A loop tyrosine, lying beside a β-strand that is open to backbone pairing, marks the binding site on the putative tail fiber protein gp53-like C-terminal domain-containing protein from Enterobacteriaceae. A 63-residue minibinder is edited against this site. All structures and binding outcomes reported here come from computation, and none has been measured.

Target sequence: MTLTPVGNFNAQVLGGVTYYTHYYRVNFPRQFPNAQIATLATLASYSFSTQASMAGKSLATHRDTDSGTDVSRTRFTVAYTTPNLGETPTLHFEAIGY

Starting binder sequence: RIYIIFGLQNLDKNMSPETKKYIKDIFRIVKVGKIELYYEKGIITKEERKWMIETIDEMLKEQ

Backbone model:
């Protein structure tokens, strides 16, 4: 399962550095029967040589809802902010629902 | 009833197949162990345990 871009990125200049916020959708392999309660997601690195570049990067979860339906049974969205345009994160996540 | 989905997403594309398998195997061992403990403690049912373990395996096939 790959990360699916959602919408356009946003850019903001802070302290002379441009930061890009990307929105990526993560689909669950199975849907919750009724609803997602909460999802925790974290940035992950499996290579020590790349860990030093985590500065200036952040990840936030966004519960996906749709007008008239609760798509949160099937997916969540992350907001990934990085100085590197178009960069995709590696994620660990845990979602709880019913 | 409460369900938990454990996910590992977007492993580095440059990672060797052997390293990916190792990481996926460790992930599965850890998360299934948590699910089995929940079942042993009576927190989840046999059906919930099955659902959660199958969901882990489906997620791992996609990596």
């Amino acid at each position: 399962m790959t990360l699916t871009p959602v919408g356009n990125f946003n850019a903001q200049v802070l302290g002379g550095v441009t930061y890009y916020t990307h929105y990526y959708r993560v689909n669950f392999p199975r849907q919750f029967p009724n609803a997602q309660i909460a999802t925790l997601a974290t940035l992950a690195s499996y290579s020590f040589s790349t860990q030093a570049s985590m500065a200036g990067k952040s990840l936030a979860t966004h519960r996906d809802t749709d007008s008239g339906t609760d798509v949160s049974r099937t997916r969540f969205t992350v907001a990934y902010t990085t100085p590197n345009l178009g960069e995709t994160p590696t994620l660990h996540f845990e979602a709880i629902g019913y | 009833r409460i369900y938990i989905i454990f996910g590992l997403q977007n492993l580095d594309k440059n990672m060797s197949p052997e390293t990916k398998k190792y990481i996926k195997d460790i992930f599965r061992i850890v998360k299934v162990g948590k699910i089995e403990l929940y079942y042993e403690k009576g927190i989840i049912t046999k059906e919930e345990r099955k659902w959660m373990i199958e969901t882990i395996d489906e997620m791992l096939k996609e990596q």

In the starting model, binder residues 3 to 9 form a strand that pairs with the target backbone from Leu91 to Gly97. The binder's Leu8, Leu11, Met15 and Ile23 gather around the target's loop tyrosine, Tyr46. Lys31 and Lys34 in the first binder helix form salt bridges with target Glu94, while Glu54 and Glu58 in the second pair with target Arg30. Each variant is compared with the parent sequence, meaning the best design up to that point.

The first variant combines Arg1Asn, Leu11Ala, Asp12Glu and Glu36Asn, and is predicted to bind far better. In the binder loop, Asp12 only grazes target Thr90, whereas the longer Glu12 hydrogen-bonds to target Ser45, Thr50 and the Tyr46 backbone. Its neighbours exchange partners: residue 11 leaves target Tyr46 to bond through its backbone to Thr90, and Asn10 gives up its hydrogen bonds to lie against Tyr46. Binder positions 1 and 36 make little or no contact, so the loop probably explains the gain. All four edits are carried forward.

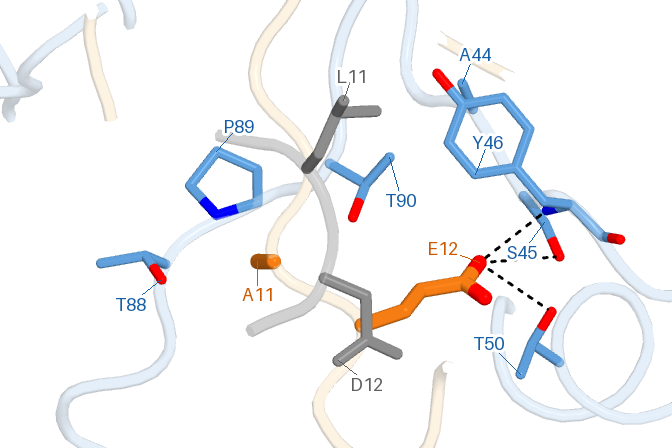
Asp12Glu and Leu11Ala near target Ser45, Tyr46, Thr50 and Thr90, with old side chains gray, new ones orange and target residues blue. Throughout, dashed lines are the polar contacts of just the one model drawn; the text follows the consensus of the predictions, so the two can differ.

With Ile5Asp, Gln9Trp, Asn10Tyr and Thr55Tyr, the design is predicted to bind far worse. No reliable bound structure emerges, so the new contacts are unknown. In the parent sequence, Ile5 sits among target Phe28, Phe32 and Phe93, where burying a carboxylate would probably be costly, although the three added aromatic side chains may also interfere.

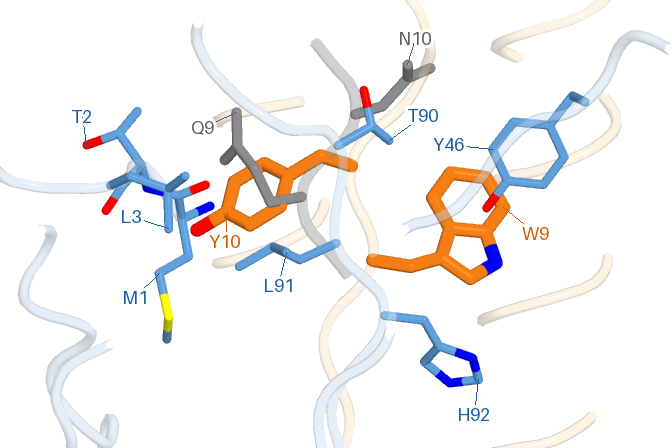
Gln9Trp and Asn10Tyr with target Met1, Leu3, Tyr46 and Leu91.

Leu8Phe with Trp51Glu is also predicted to bind far worse, and cannot be placed on the target with confidence. Binder Leu8 normally touches target Tyr46 and His92, and binder Trp51 rests against target Arg30. Either crowding at the first site or loss of the broad indole surface at the second could be responsible.

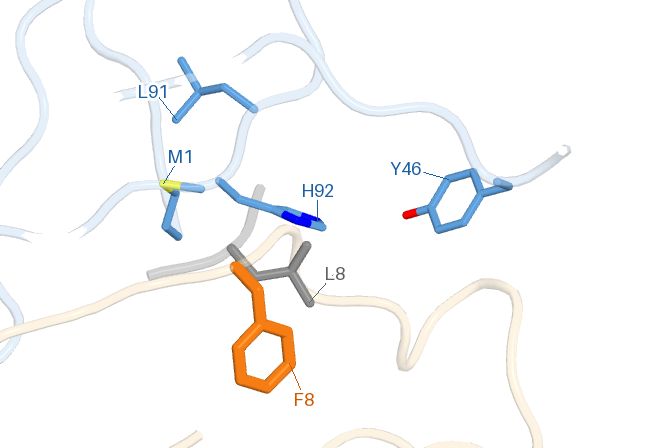
Leu8Phe with target Tyr46, Leu91 and His92.

Glu12Trp and Gln63Met give a variant predicted to bind much worse, again with an uncertain binding mode. The binder's terminal Gln63 has little contact to lose. The likelier cause is removal of Glu12, whose hydrogen bonds around target Ser45 and Thr50 a bulky indole is poorly suited to reproduce.

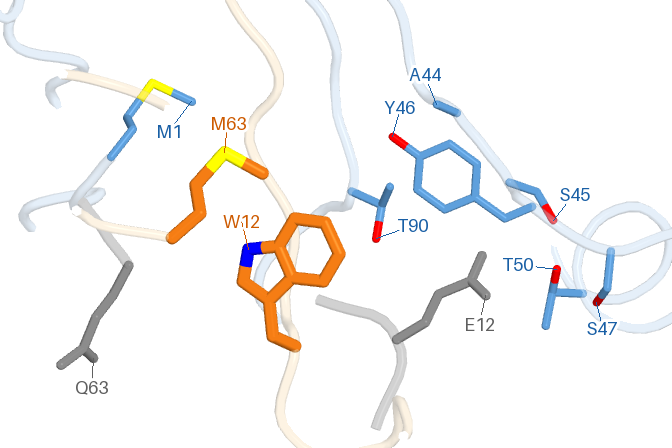
Glu12Trp and Gln63Met, laid onto the parent's pose, with target Met1, Ser45, Tyr46 and Thr50.

Gln9Tyr together with Ile23Phe is predicted to bind better. Binder residue 9 keeps its backbone bond to target Leu91 and its contacts with Met1, Leu3 and Leu91, while binder residue 23 still meets target Tyr46. With the partners unchanged, the rings may simply cover these largely nonpolar surfaces more fully. Their separate contributions are unresolved, and both join the parent sequence.

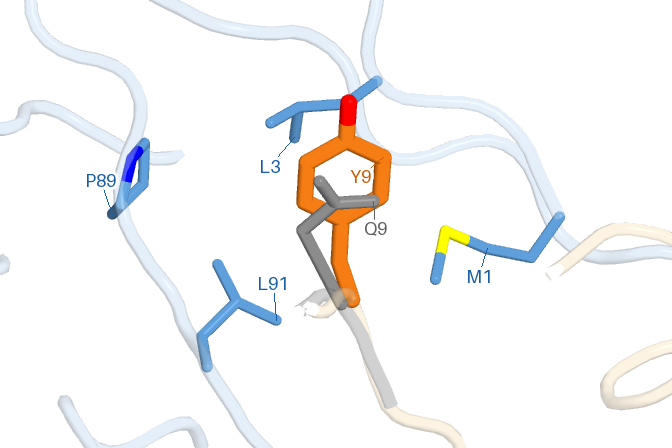
Gln9Tyr with target Met1, Leu3, Pro89 and Leu91.

A variant carrying Ile4Tyr, Phe6Ile, Gly7Ala and Glu58Asp is predicted to bind far worse, and yields no dependable complex. Three edits fall in the pairing strand, at positions that meet target Ile96, Glu94 and Phe93, respectively. The fourth shortens a salt-bridge partner of target Arg30. Disturbed strand pairing is plausible, but no single edit can be blamed.

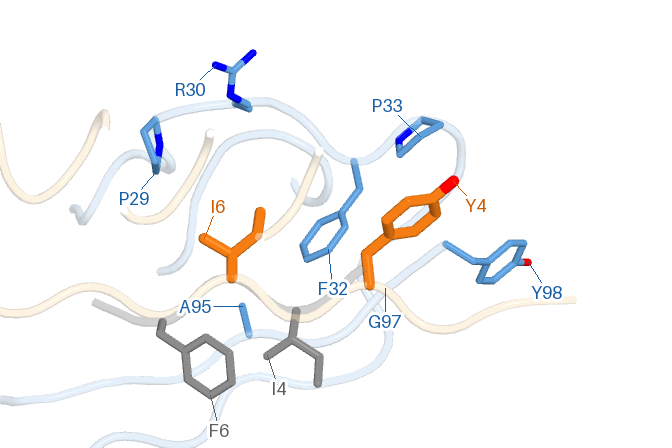
Ile4Tyr and Phe6Ile with target Phe32, Ala95, Gly97 and Tyr98.

After Leu8Ile, Tyr9Met, Ala11Leu and Lys31Tyr, the design is predicted to bind worse. The binder loop reverts toward its starting arrangement, with Leu11 against target Tyr46 and both Asn10 and Glu12 losing that residue. Binder Ile8 makes only glancing contact, and Tyr31 replaces the salt bridge to target Glu94 with hydrogen bonds to His92 and Glu94. These changes appear to outweigh the wider contacts of binder Met9.

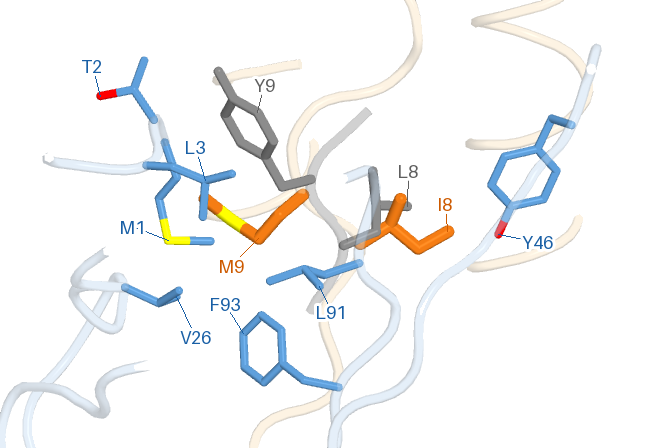
Tyr9Met and Leu8Ile with target Met1, Leu3, Val26, Tyr46 and Phe93.

Pairing Lys31Asn with Thr55Leu produces a design predicted to bind far worse. Binder Leu55 touches target Pro29 and Arg30 just as threonine does, but the short, neutral Asn31 loses the salt bridge to target Glu94 and finds no lasting substitute. The missing charge pair is the more evident explanation, though it is not tested alone.

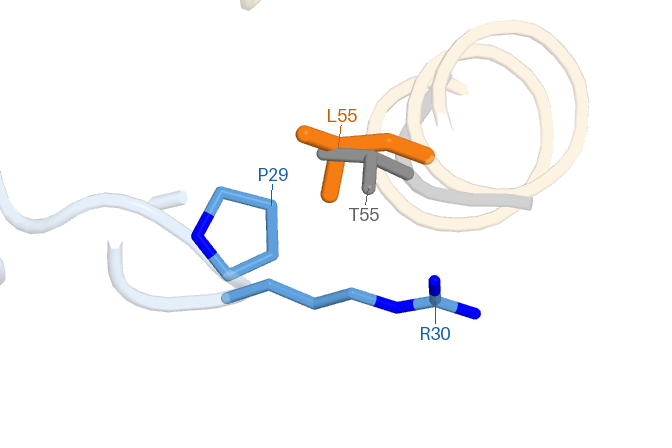
Thr55Leu with target Pro29 and Arg30.

With Asn10Ile and Ile56Leu, the design is predicted to bind better. Binder residue 10 stays against target Tyr46, where a hydrocarbon side chain probably suits the ring better than an amide. Nearby, binder Leu8 regains contact with Tyr46, Ala11 reaches target Pro89, and Glu12 hydrogen-bonds to target Thr90. Binder residue 56 has no persistent target contact in either form, although an indirect effect remains possible. Both edits enter the parent sequence.

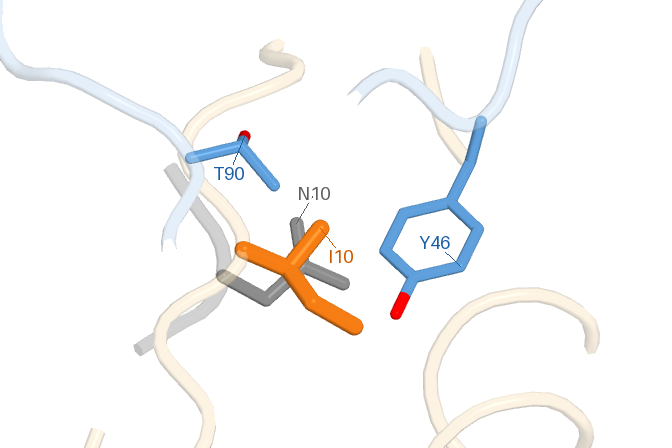
Asn10Ile with target Tyr46 and Thr90.

The Tyr3Ile and Leu8Trp variant is predicted to bind worse. Binder Ile3 preserves the backbone bond to target Gly97 and contact with Phe32 and Pro33, but no longer reaches Tyr98. Binder Trp8 adds contact with target His92, while Ile10 loses target Tyr46, suggesting that the larger ring gains surface at a neighbour's expense.

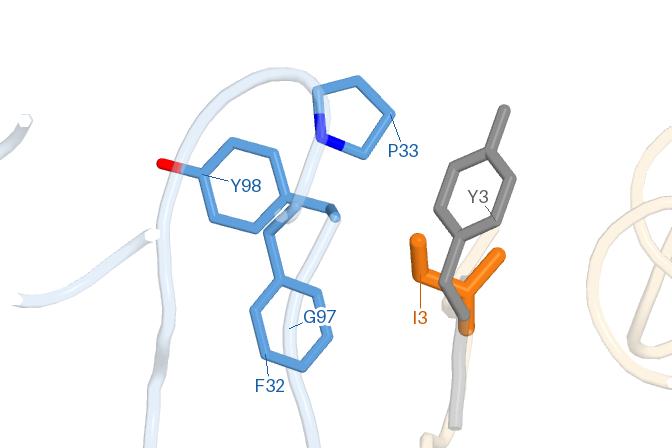
Tyr3Ile with target Phe32, Pro33, Gly97 and Tyr98.

Combining Phe6Pro, Tyr9Gln, Glu12Ile and Phe23Glu leaves the design predicted to bind worse. Binder Pro6 only brushes target Glu94, and the adjacent Ile5 loses target Phe93, consistent with proline's poor fit in a strand. Binder Ile12 and Glu23 both touch target Tyr46, but the hydrogen bonds from position 12 disappear and a charge replaces the ring at 23.

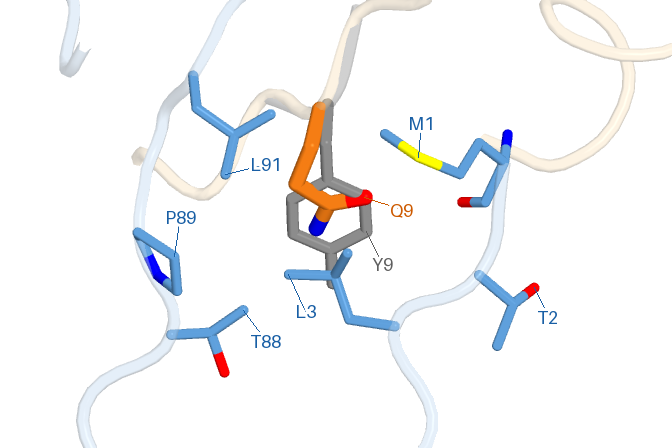
Tyr9Gln with target Met1, Leu3 and Leu91.

Ile2Leu plus Glu12Leu is predicted to bind much worse. Binder residue 2 remains at the fringe of the interface. Leu12 loses the hydrogen bonds to target Thr90 and the Tyr46 backbone, and binder Ala11 no longer nestles against target Thr88, Pro89 and Thr90. The glutamate therefore seems to help hold this part of the loop in place.

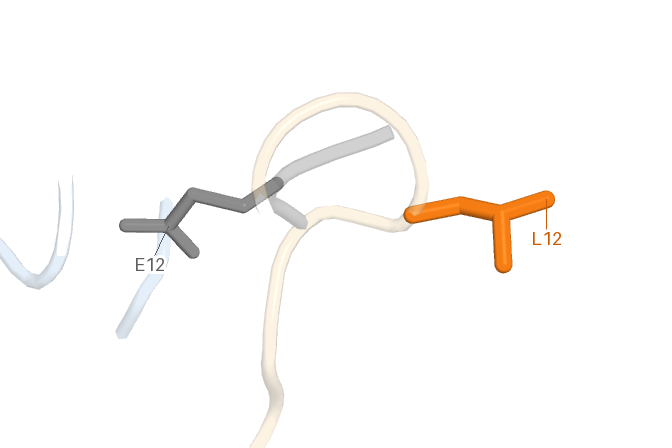
Glu12Leu, with the parent binder laid onto the variant's pose.

When Tyr9Gln, Ile10Asn, Ala11Leu and Phe23Ile are made together, the design is predicted to bind far worse. These edits restore starting residues, and the starting loop arrangement returns: binder Leu11 occupies target Tyr46, and binder Asn10 bonds to target Thr88, Pro89 and Thr90. Binder Glu12 is still present but loses its hydrogen bonds, implying that its value depends on the surrounding residues.

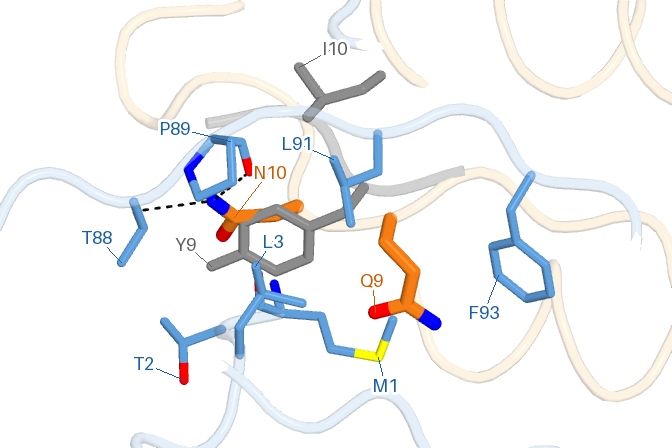
Tyr9Gln and Ile10Asn with target Met1, Leu3, Thr88 and Pro89.

Ala11Leu with Glu12Asp is predicted to bind far worse. Here binder Leu11 retains contact with target Thr88 and the backbone bond to Thr90, but lacks alanine's close fit against Pro89 and Thr90. Binder Asp12 merely skims target Ser47. Since aspartate keeps the charge yet loses the hydrogen bonds, side-chain reach appears to matter.

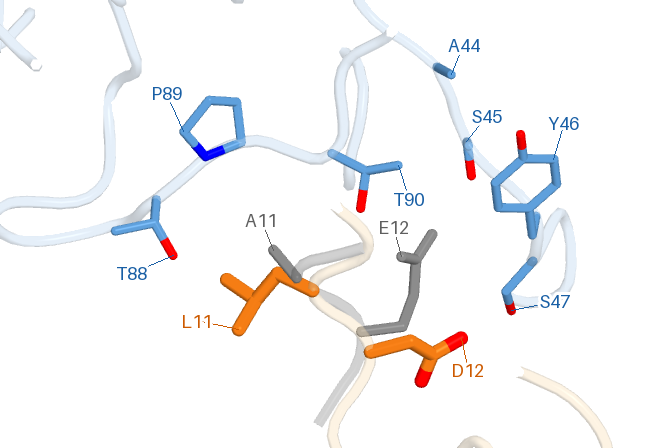
Ala11Leu and Glu12Asp with target Tyr46, Ser47, Thr88 and Thr90.

A design bearing Ile5Val and Ala11Leu is likewise predicted to bind far worse. Binder Val5 retains target Phe28, Phe32 and Phe93 and the backbone bond to Ala95, while Leu11 again loses the snug contact with target Pro89 and Thr90. This points to a preference for a small residue at 11, though valine may also fill the aromatic patch less well.

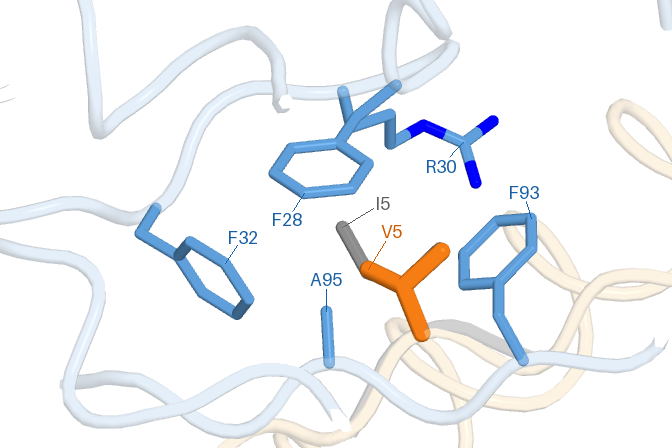
Ile5Val with target Phe28, Phe32, Phe93 and Ala95.

Phe6Val and Phe23Leu yield a variant predicted to bind worse. The smaller side chains keep their respective target partners, Glu94 and Tyr46, but binder Ile10 loses its contact with Tyr46. Reduced coverage by the aliphatic replacements is a reasonable explanation.

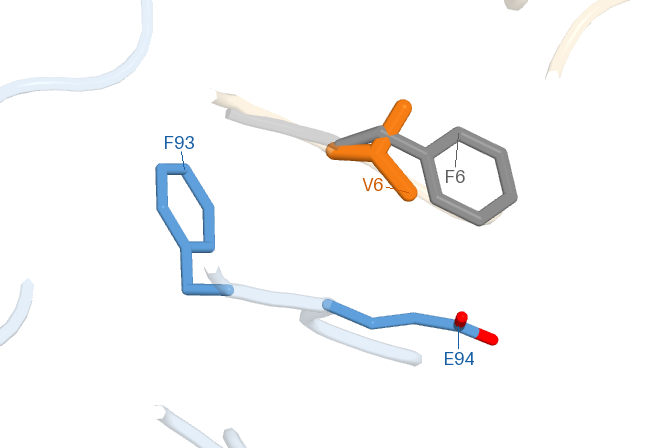
Phe6Val with target Phe93 and Glu94.

With Phe27Val and Glu54Met, the design is predicted to bind much worse. Binder Phe27 lies against target His92, which valine scarcely reaches. Binder Met54 stays beside target Arg30 but cannot form glutamate's salt bridge. Either loss may matter, and a new hydrogen bond from binder Thr55 to Arg30 apparently does not compensate.

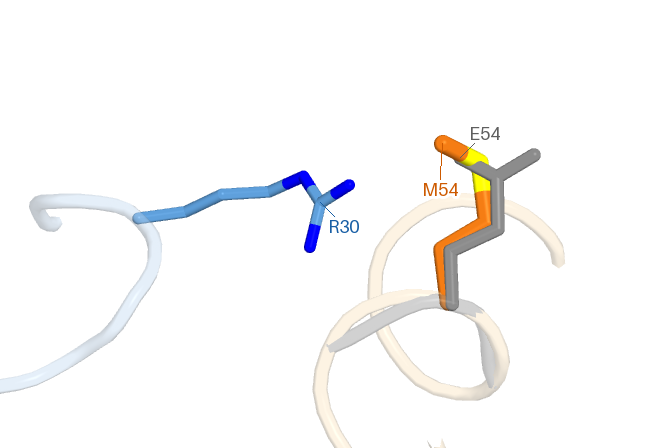
Glu54Met with target Arg30.

Gly7Ala combined with Met59Phe is predicted to bind far worse. Both binder positions keep their backbone bonds, while Ala7 adds side-chain contact with target Phe93 and Phe59 extends to target Val26 and Phe28. The contacts do not explain this result, although crowding beside the paired strands is a possibility.

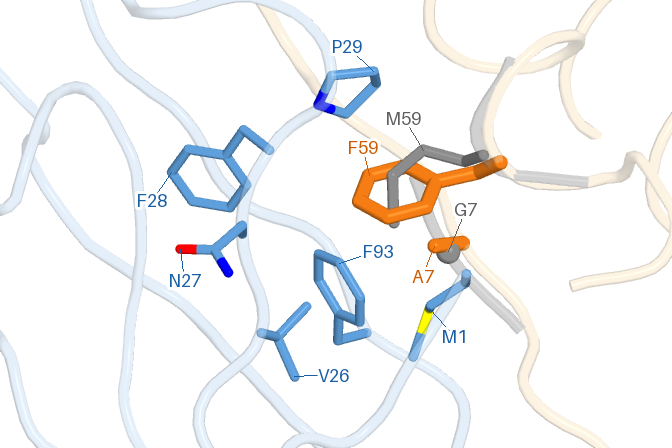
Met59Phe and Gly7Ala with target Met1, Val26, Phe28, Pro29 and Phe93.

The variant with Tyr3Phe, Tyr9Trp, Ala11Leu and Glu54Arg is predicted to bind far worse, and its position on the target is unresolved. Judging from the parent's contacts, binder Arg54 would put a positive charge beside target Arg30, and the larger residues at 9 and 11 could disturb the junction of strand and loop.

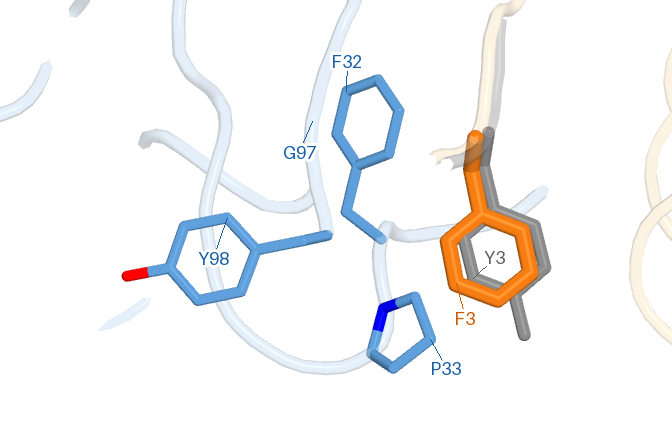
Tyr3Phe with target Phe32, Pro33, Gly97 and Tyr98.

The best design overall carries Arg1Asn, Gln9Tyr, Asn10Ile, Leu11Ala, Asp12Glu, Ile23Phe, Glu36Asn and Ile56Leu. It is predicted to bind far better than the starting design, and its interface is modelled with confidence.

Final binder sequence: NIYIIFGLYIAEKNMSPETKKYFKDIFRIVKVGKINLYYEKGIITKEERKWMIETLDEMLKEQ

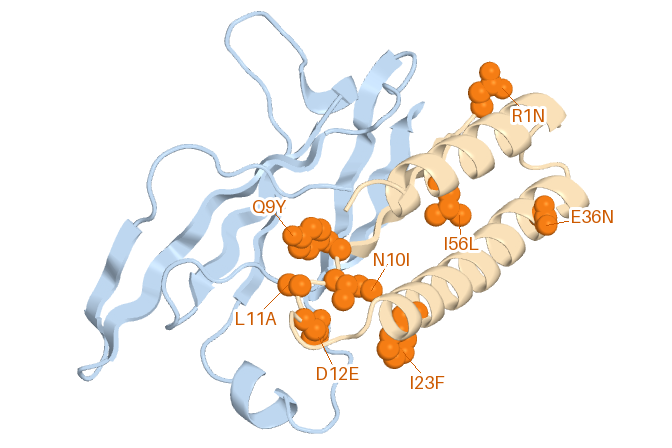
The final complex, with the target pale blue, the binder pale orange and side chains that differ from the start as orange spheres.

Because every variant contains several edits, preferences at individual positions remain inferences. The predictions favor a binder strand paired along target Leu91 to Gly97, with Tyr3 reaching target Tyr98, Ile5 in the phenylalanine patch, Phe6, Gly7 and Leu8 retained, and Tyr9 against target Met1 and Leu3. Around target Tyr46 they favor nonpolar side chains, including binder Ile10 and Phe23, along with a small Ala11 against target Thr88 to Thr90 and a Glu12 long enough to hydrogen-bond to both target loops. On the helices, they favor Phe27 at target His92, Met59 near target Met1 and Pro29, and complementary charges: Lys31 and Lys34 for target Glu94, and Glu54 and Glu58 for target Arg30.

The predictions disfavor designs with leucine at binder position 11, a shorter or nonpolar residue at 12, aspartate at 5 or proline at 6 in the strand, or a lost salt bridge. Added bulk at positions 7, 8 and 59 also accompanies worse predicted binding, even where it creates new contacts.